# Designing a minibinder against an LCCL domain-containing protein

The target is an LCCL domain-containing protein from Cordycipitaceae.

Target sequence: MAAPESITLRNLTGRWRMNAALSDPYDEMLKAQGVSWLWRKVLVKSGAELWVTQTNENGVDHIVIHGKSSNGLPDSKEDRIVNGTWKELNFPIFGKIRGSTRWVKRDELPSTWLTEDMLLDDDRVILMETIQLNINTNTKQVNGFRNVKGERRYVRHVEVLNEDKKVIRVRLVYDYLGPLE

Starting minibinder: DNENFTQFESLIKLRAVRGFAIEAGDEAMVKRLSDLYELIYNGQTEYIKLATKVMRDYIIYLDAQ

Structure prediction before any mutation:
Amino acid sequence: MAAPESITLRNLTGRWRMNAALSDPYDEMLKAQGVSWLWRKVLVKSGAELWVTQTNENGVDHIVIHGKSSNGLPDSKEDRIVNGTWKELNFPIFGKIRGSTRWVKRDELPSTWLTEDMLLDDDRVILMETIQLNINTNTKQVNGFRNVKGERRYVRHVEVLNEDKKVIRVRLVYDYLGPLE
Amino acid sequence: DNENFTQFESLIKLRAVRGFAIEAGDEAMVKRLSDLYELIYNGQTEYIKLATKVMRDYIIYLDAQ
């Protein structure tokens, strides 16, 4: 489902699901992030909803994401403060991980691919970065909106630089499922 | 410790693959994965290698459907 015009990067609150047909295959992204073959198959086949709560507290955005799966995987939680500070992330399958979330302008990003075709509001997007110290791997995920096959969609453009300096690029497209209940 | 970490990870994967078997209506595989889950849950970690092979083979089978 397309995202309503009222849903923006300033408030992503709602229920979301990745649309596999509109997204790039992302097995190689997970492999570059150190995920085993079996885990990759499990994650790709599981089809999870993202339940997002975004608030603004004293001028700072907070984004809480719960990943919910129907196939027996435990729920996940991401808690992102959009202020550029680095903190430890709670991702049980990734080992030692640090992350940062911030608003960025296009010219602050290392590549133009990260914002390619995005519908920018005031030339800004949200960058989520992750460093996996144990395997010297960095992930940059830019969050934005795009027209995909004539519909406005929430998208993530993900760039992984792994320990072999190979760059993996994946575009993920999401369906809006409705408000939180 | 490594053994506890491997046990925990295996149990999570077993639940997920069993979910695929349930969705496919494969009652025999549901039982087999449940039996492996119980063995490993009860500390018989020598079954982790077998469980991994069973899960791998089943995923390959499902992908071929």
């Amino acid at each position: 489902m397309a995202a309503p015009e009222s849903i923006t990067l300033r408030n992503l609150t709602g229920r979301w699901r990745m649309n596999a047909a509109l997204s790039d295959p992302y097995d190689e992204m997970l492999k570059a992030q150190g995920v085993s073959w079996l885990w990759r198959k499990v994650l790709v086949k599981s089809g999870a909803e993202l339940w997002v709560t975004q608030t603004n507290e004293n001028g700072v955005d907070h984004i809480v994401i719960h990943g919910k799966s129907s196939n027996g995987l435990p729920d996940s939680k991401e808690d992102r403060i959009v202020n550029g500070t680095w903190k430890e992330l709670n991702f049980p399958i990734f080992g030692k991980i640090r992350g940062s979330t911030r608003w960025v302008k296009r010219d602050e990003l290392p590549s133009t691919w990260l914002t390619e075709d995005m519908l920018l509001d005031d030339d800004r997007v949200i960058l989520m970065e992750t460093i996996q110290l144990n395997i010297n791997t960095n992930t940059k995920q830019v969050n934005g909106f795009r027209n995909v096959k004539g519909e406005r969609r929430y998208v993530r453009h993900v760039e992984v630089l792994n320990e072999d300096k190979k760059v993996i690029r994946v575009r993920l497209v999401y369906d809006y499922l409705g408000p939180l209940e | 410790d490594n053994e506890n970490f491997t046990q925990f990870e295996s149990l999570i994967k077993l639940r997920a693959v069993r979910g695929f078997a349930i969705e496919a209506g494969d009652e025999a595989m549901v039982k087999r994965l449940s039996d492996l889950y119980e063995l490993i849950y009860n500390g018989q970690t020598e079954y982790i290698k077998l469980a991994t092979k069973v899960m791998r083979d089943y995923i390959i089978y499902l992908d071929a459907q």

Every structure and binding outcome described here is a computational prediction, not a measurement.

## Binder helices 1 and 3

Round 1 makes two substitutions, Y41R/D63E. Binder Y41, in helix 2, has no lasting contact with the target, while D63, in helix 3, forms salt bridges with target K41 and K45. Swapping in the pair is predicted to leave an equally good binder, so the starting sequence remains the working design. Binder R41 also stays off the target, and E63 pairs with and rests against target K41 alone. Keeping the negative charge may be enough here.

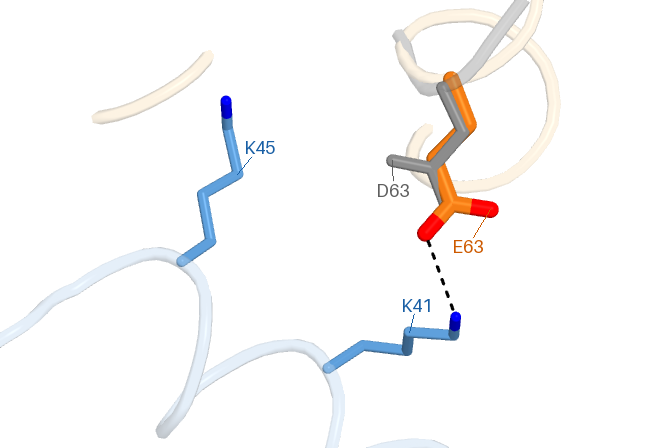
D63E beside target K41 and K45, with the old side chain gray, the new one orange and target residues blue. Each close-up shows one of several predicted models, with close polar atoms joined by dashes; the text goes by what most predictions agree on, which may be fewer bonds.

Round 2 tries A16R/I60V. Binder A16, in helix 1, sits against target L73, and I60, in helix 3, against target W37. Checked in silico, the pair looks like a large downgrade and is dropped. No reliable bound arrangement emerges. A long, charged arginine may not fit where a methyl group meets leucine, though the shorter valine could also lose its hold on the tryptophan.

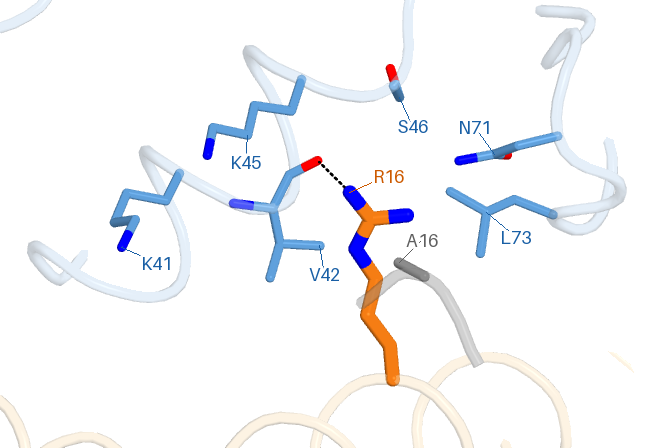
A16R among target K41, V42, K45, S46, N71 and L73.

Round 3 introduces I12Y/A16Y. Binder I12 lies against target W39 and P74, one helical turn from the contact between A16 and target L73. The modelled interface is plausibly far less stable, and the working design stands. The variant cannot be placed with confidence, perhaps because the added rings hold helix 1 away from the target loop.

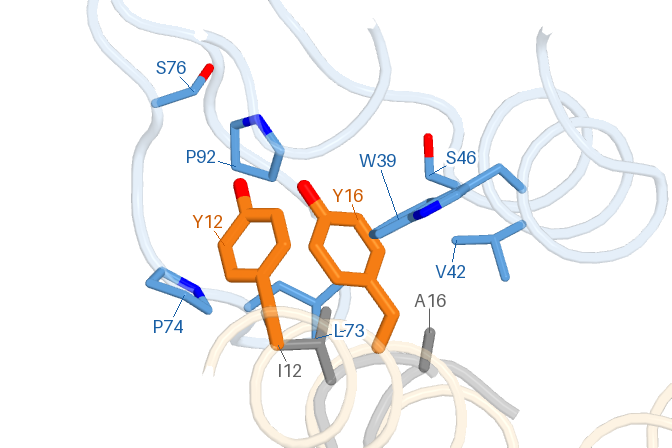
I12Y/A16Y with nearby target residues, including W39, V42, L73 and P74.

Round 4 tests I12M/V17L, replacing the isoleucine on target W39 and P74 and a valine that only grazes target V42. These substitutions are expected to leave a much weaker binder and are not kept. The position of the binder becomes uncertain. Both new residues are hydrophobic, which suggests that shape matters as well as greasiness, although either could be responsible.

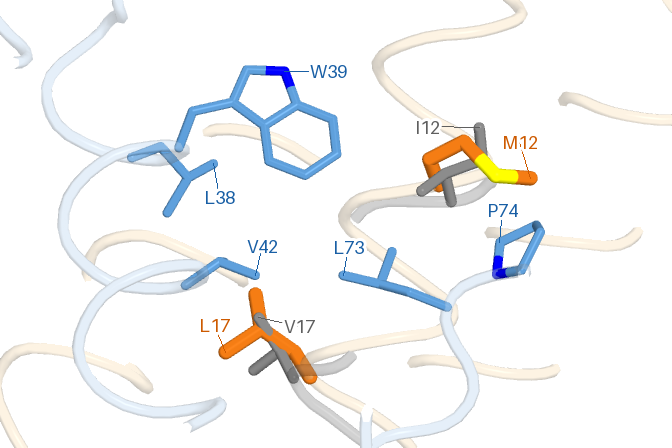
I12M/V17L near target L38, W39, V42, L73 and P74.

Round 5 changes that lightly touching valine alone, with V17A. In silico this looks like a downgrade, so valine stays. Alanine no longer reaches target V42. Even this marginal contact may be useful, or valine may support the binder residues around it.

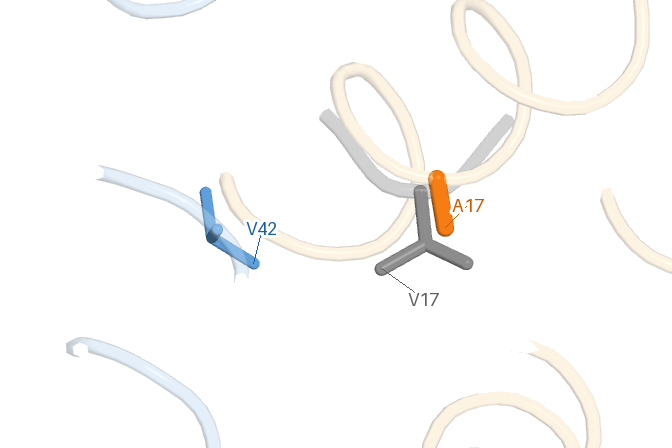
V17A opposite target V42.

Round 6 combines V17E/L62E. Binder V17 brushes target V42, and L62, in helix 3, brushes target K45. The computed interface is plausibly much less stable, and both are discarded. There is no dependable complex to inspect. Glutamate is costly to shield from water, so it may disturb either the interface or the binder's own packing at these hydrophobic positions.

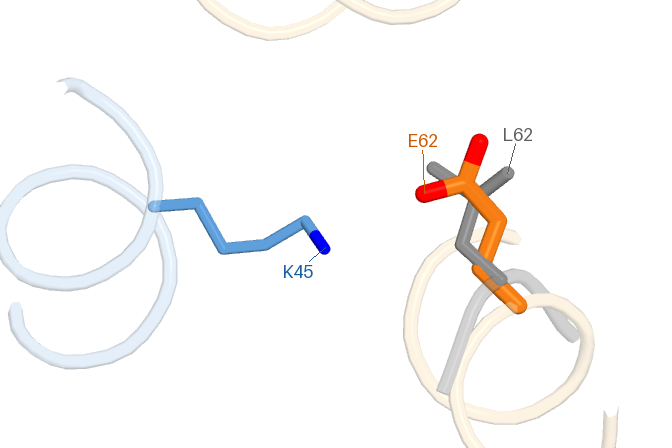
L62E near target K45, with the variant laid onto the working design's pose.

Round 7 makes S10L, at a helix 1 position with no persistent target contact. Swapping in leucine is predicted to weaken binding, and serine is retained. Leucine finds no partner on the target, and binder I12 loses its packing against target W39. A substitution outside the contact surface can apparently unsettle a neighbour within it.

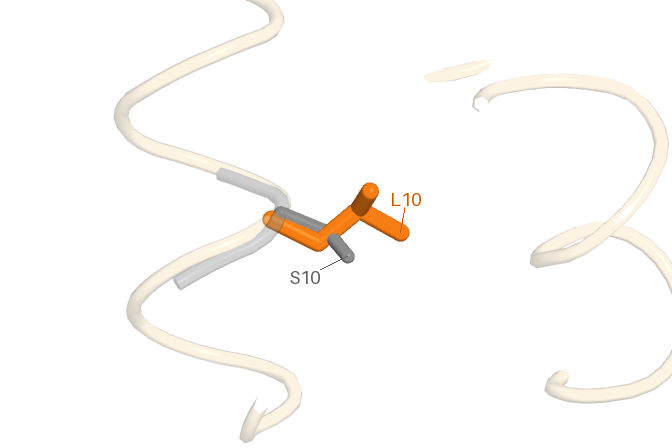
S10L, with no target residue close enough to be drawn.

Round 8 tries D63P, replacing the aspartate that pairs with target K41 and K45. Checked computationally, it looks like a severe downgrade and is set aside. No convincing binding mode is found. Unlike the glutamate of round 1, proline removes the charge, and it also lacks the backbone NH that a helix uses for hydrogen bonding. Either loss could matter.

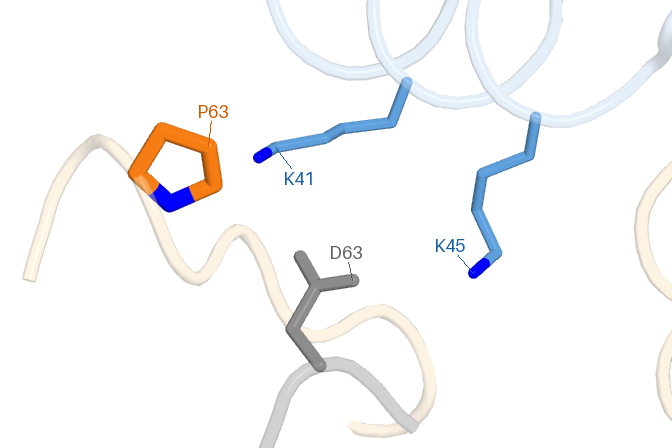
D63P beside target K41 and K45, with the variant superimposed on the working design's pose.

Round 9 pairs A16T/M55V. Binder A16 touches target L73, and M55, in helix 3, touches target L38. The predicted interface is far less stable, so neither substitution goes forward. The model gives no trustworthy placement. Both new residues branch close to the backbone, which suits helices less well; threonine may also crowd its site, and valine may fall short of the target leucine.

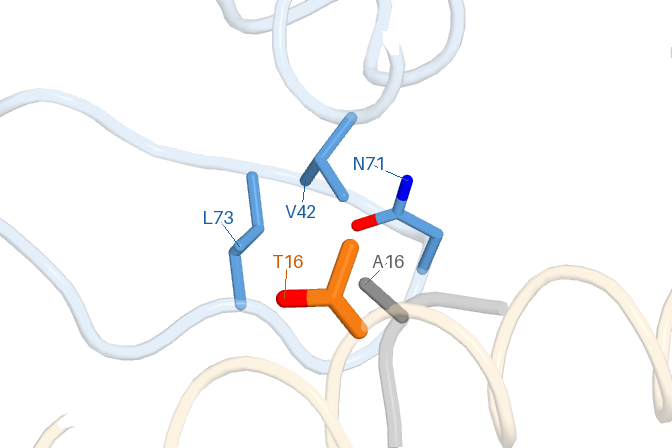
A16T facing target V42, N71 and L73.

Round 10 introduces R56P where the binder's arginine lies against target W37. Proline is expected to leave a far weaker binder, and the working design is unchanged. With no credible complex, the cause must be inferred: proline probably distorts helix 3, where neighbouring M55, I59 and I60 also meet the target.

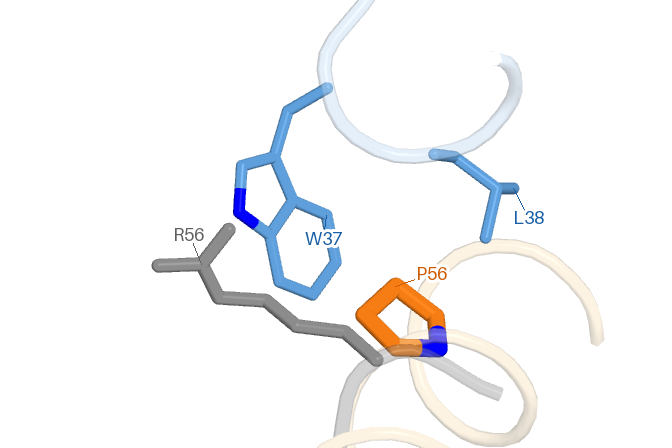
R56P next to target W37 and L38.

Round 11 tests A16T/L62E, altering the contact with target L73 and the glancing one with target K45. In silico the combination looks like a major downgrade and is dropped. Again the binder has no well-defined position. Each substitution has now fared badly with two different partners, which casts suspicion on both but isolates neither.

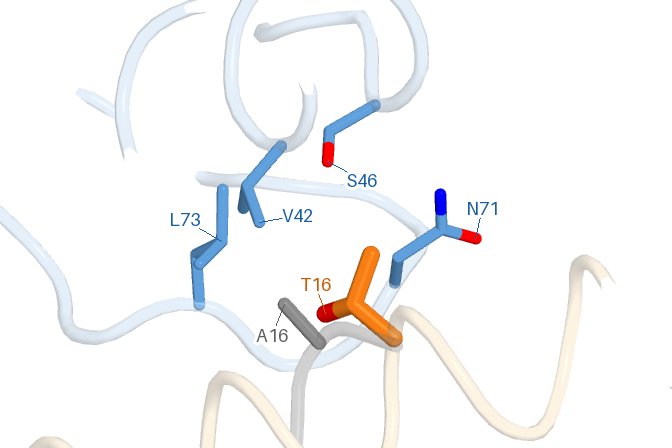
A16T with target V42, S46, N71 and L73.

Round 12 makes K13V in helix 1, where the lysine rests on target L38 and W39. The modelled interface is plausibly far more stable, and this variant becomes the working design. Valine touches the same two residues. Elsewhere, binder D1 gains packing against target W37 and a salt bridge to target R40, and binder E3 meets target L38. The likely explanation is that a leucine and a tryptophan are better covered by a nonpolar side chain than by one carrying a charge that needs water.

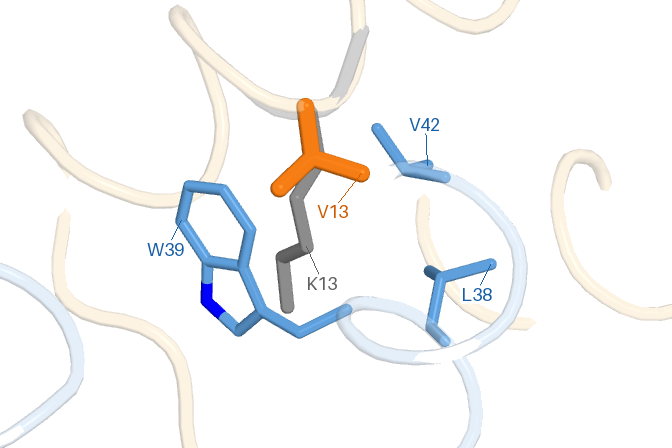
K13V against target L38, W39 and V42.

## Binder helix 2 and the N-terminus

Round 13 adds A28E to the new working design, at a helix 2 position that does not engage the target. Swapping in glutamate is predicted to leave binding about as strong, so it is not adopted. The new side chain makes no lasting target contact either, which probably explains the indifference.

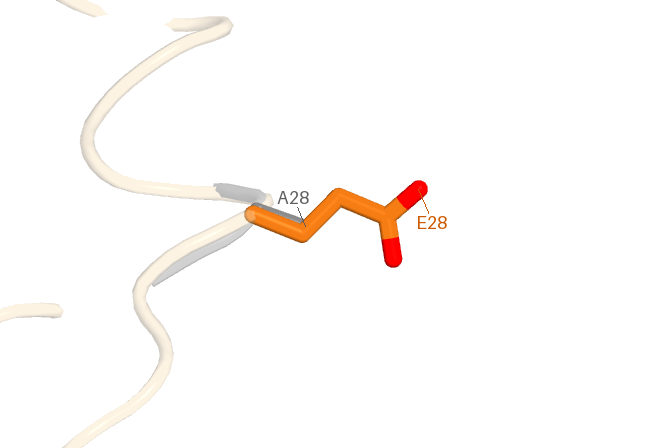
A28E, with no target residue near enough to show.

Round 14 tries N2P in the binder's N-terminal loop, where asparagine has no regular partner on the target. Checked in silico, it looks like a wash, and asparagine stays. Proline has no partner either, and binder D1 loses its packing with target W37 and its salt bridge to target R40. Since these go without evident cost, they are unlikely to be the main source of the gain in round 12.

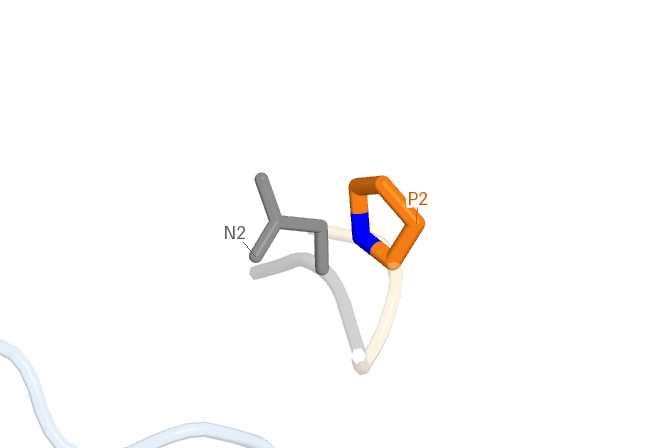
N2P, with no target residue within drawing range.

## Contacts with the target helix and its neighbouring loop

Round 15 combines I12F/R56I. Binder I12 contacts target W39 and P74, and binder R56 contacts target W37. The computed interface is plausibly less stable, and the pair is left behind. F12 keeps the old partners and adds target P92, while I56 keeps target W37 and adds L38; binder E3 loses its own contact with that leucine. These contacts do not readily explain the decline, and they show that touching more residues need not improve a design.

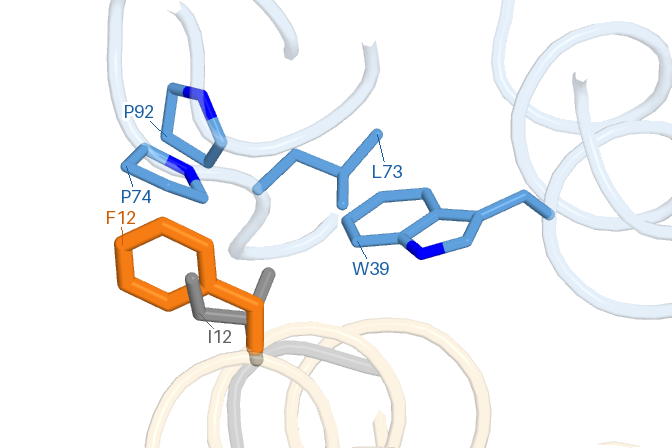
I12F among target W39, L73, P74 and P92.

Round 16 tests D1Y/F20Y. Binder D1 lies against target W37, hydrogen bonds to its backbone and pairs with target R40, while F20, in helix 1, nestles against target V42, K45 and N71. The two tyrosines are expected to leave a much weaker binder and are not kept.

Y1 holds no steady contact, and Y20 retains only target K45. Binder E9 gains packing against target W39, but binder A16 separates from target L73 and binder I59 from target K45. Because round 14 suggests that the D1 contacts are largely dispensable, the added hydroxyl at position 20 is the likelier cause, perhaps by displacing a snugly fitted ring. The paired substitution cannot prove this.

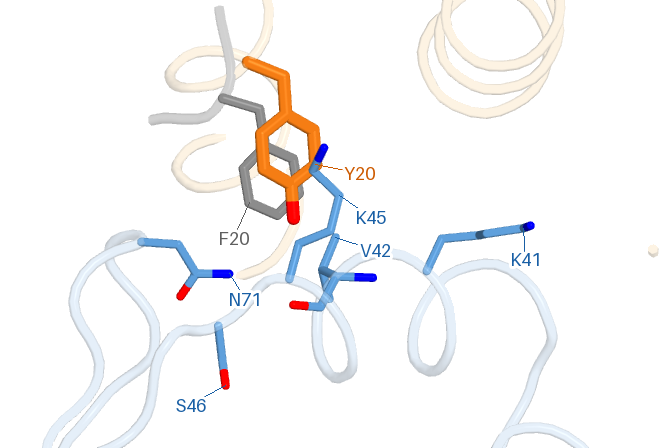
F20Y surrounded by target K41, V42, K45, S46 and N71.

Round 17 introduces V13L/Y41R. Binder V13 covers target L38 and W39, and binder Y41 lies outside the contact surface. Checked computationally, this looks like an upgrade, and both substitutions enter the working design. L13 keeps the valine's partners and also reaches target V42. Binder E9 gains a hydrogen bond and packing with target W39, while binder E3 lets go of target L38.

Leucine's extra length plausibly fills the hydrophobic patch more completely. Binder R41 makes no lasting target contact and was part of a neutral pair in round 1, so leucine is the more likely contributor, though it is not tested alone.

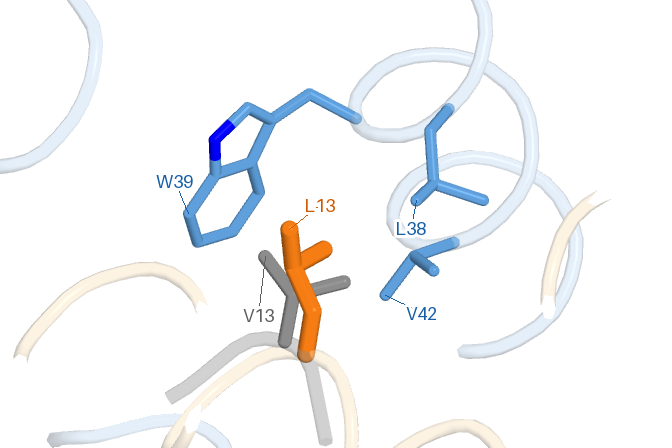
V13L against target L38, W39 and V42.

Round 18 makes R56E, reversing the charge of a binder residue that leans on target W37. The modelled interface is plausibly as stable as before, and arginine is retained. Glutamate still lies against the tryptophan, although binder R15 loses its hydrogen bond to the backbone of target G72. Charge seems to matter little at position 56. Arginine and glutamate both offer an unbranched stem that suits a helix, unlike the proline and isoleucine tried earlier.

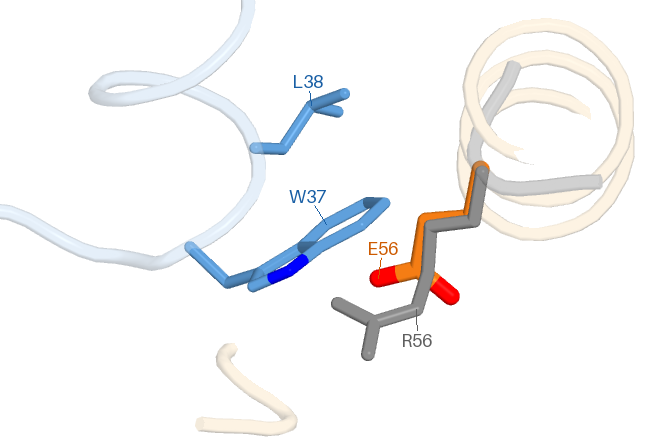
R56E beside target W37 and L38.

## The interface as a whole

The best design overall comes from round 17. It differs from the start by K13L/Y41R and is predicted to bind far better, with a confidently modelled interface.

Final minibinder: DNENFTQFESLILLRAVRGFAIEAGDEAMVKRLSDLYELIRNGQTEYIKLATKVMRDYIIYLDAQ

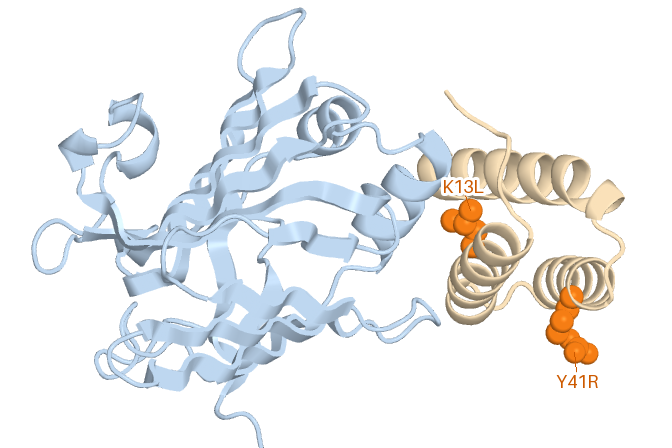
The whole final complex, with the target pale blue, the binder pale orange and the side chains changed by K13L/Y41R as orange spheres.

The predictions favor a binder that covers the hydrophobic target residues W37, L38, W39 and V42 with two helices. The clearest preference is for a nonpolar side chain at binder position 13: valine does far better than lysine, and the best design carries leucine. Nearby, binder F5 covers target S36, L38 and W39, and binder E9 hydrogen bonds to that same tryptophan.

Toward the target loop from N71 to P74, the favored helix 1 keeps isoleucine at 12, a small alanine at 16 and phenylalanine at 20, with valine at 17 alongside and R15 reaching the backbone of target G72. The evidence for positions 12, 16 and 20 comes only from paired substitutions. On helix 3, the favored design has hydrophobic M55 on target L38, I59 and I60 on target W37, a helix-compatible residue at 56, and an acid at 63 facing target K41 and K45.

The predictions argue against proline in helix 3, larger side chains at binder positions 12, 16 and 20, and leucine at 10, and they give reason to be wary of glutamate at 17 or 62. Substitutions at binder positions 2 and 28 change little. The predicted gains are best explained by matching the target's hydrophobic patch while preserving the close fit around it.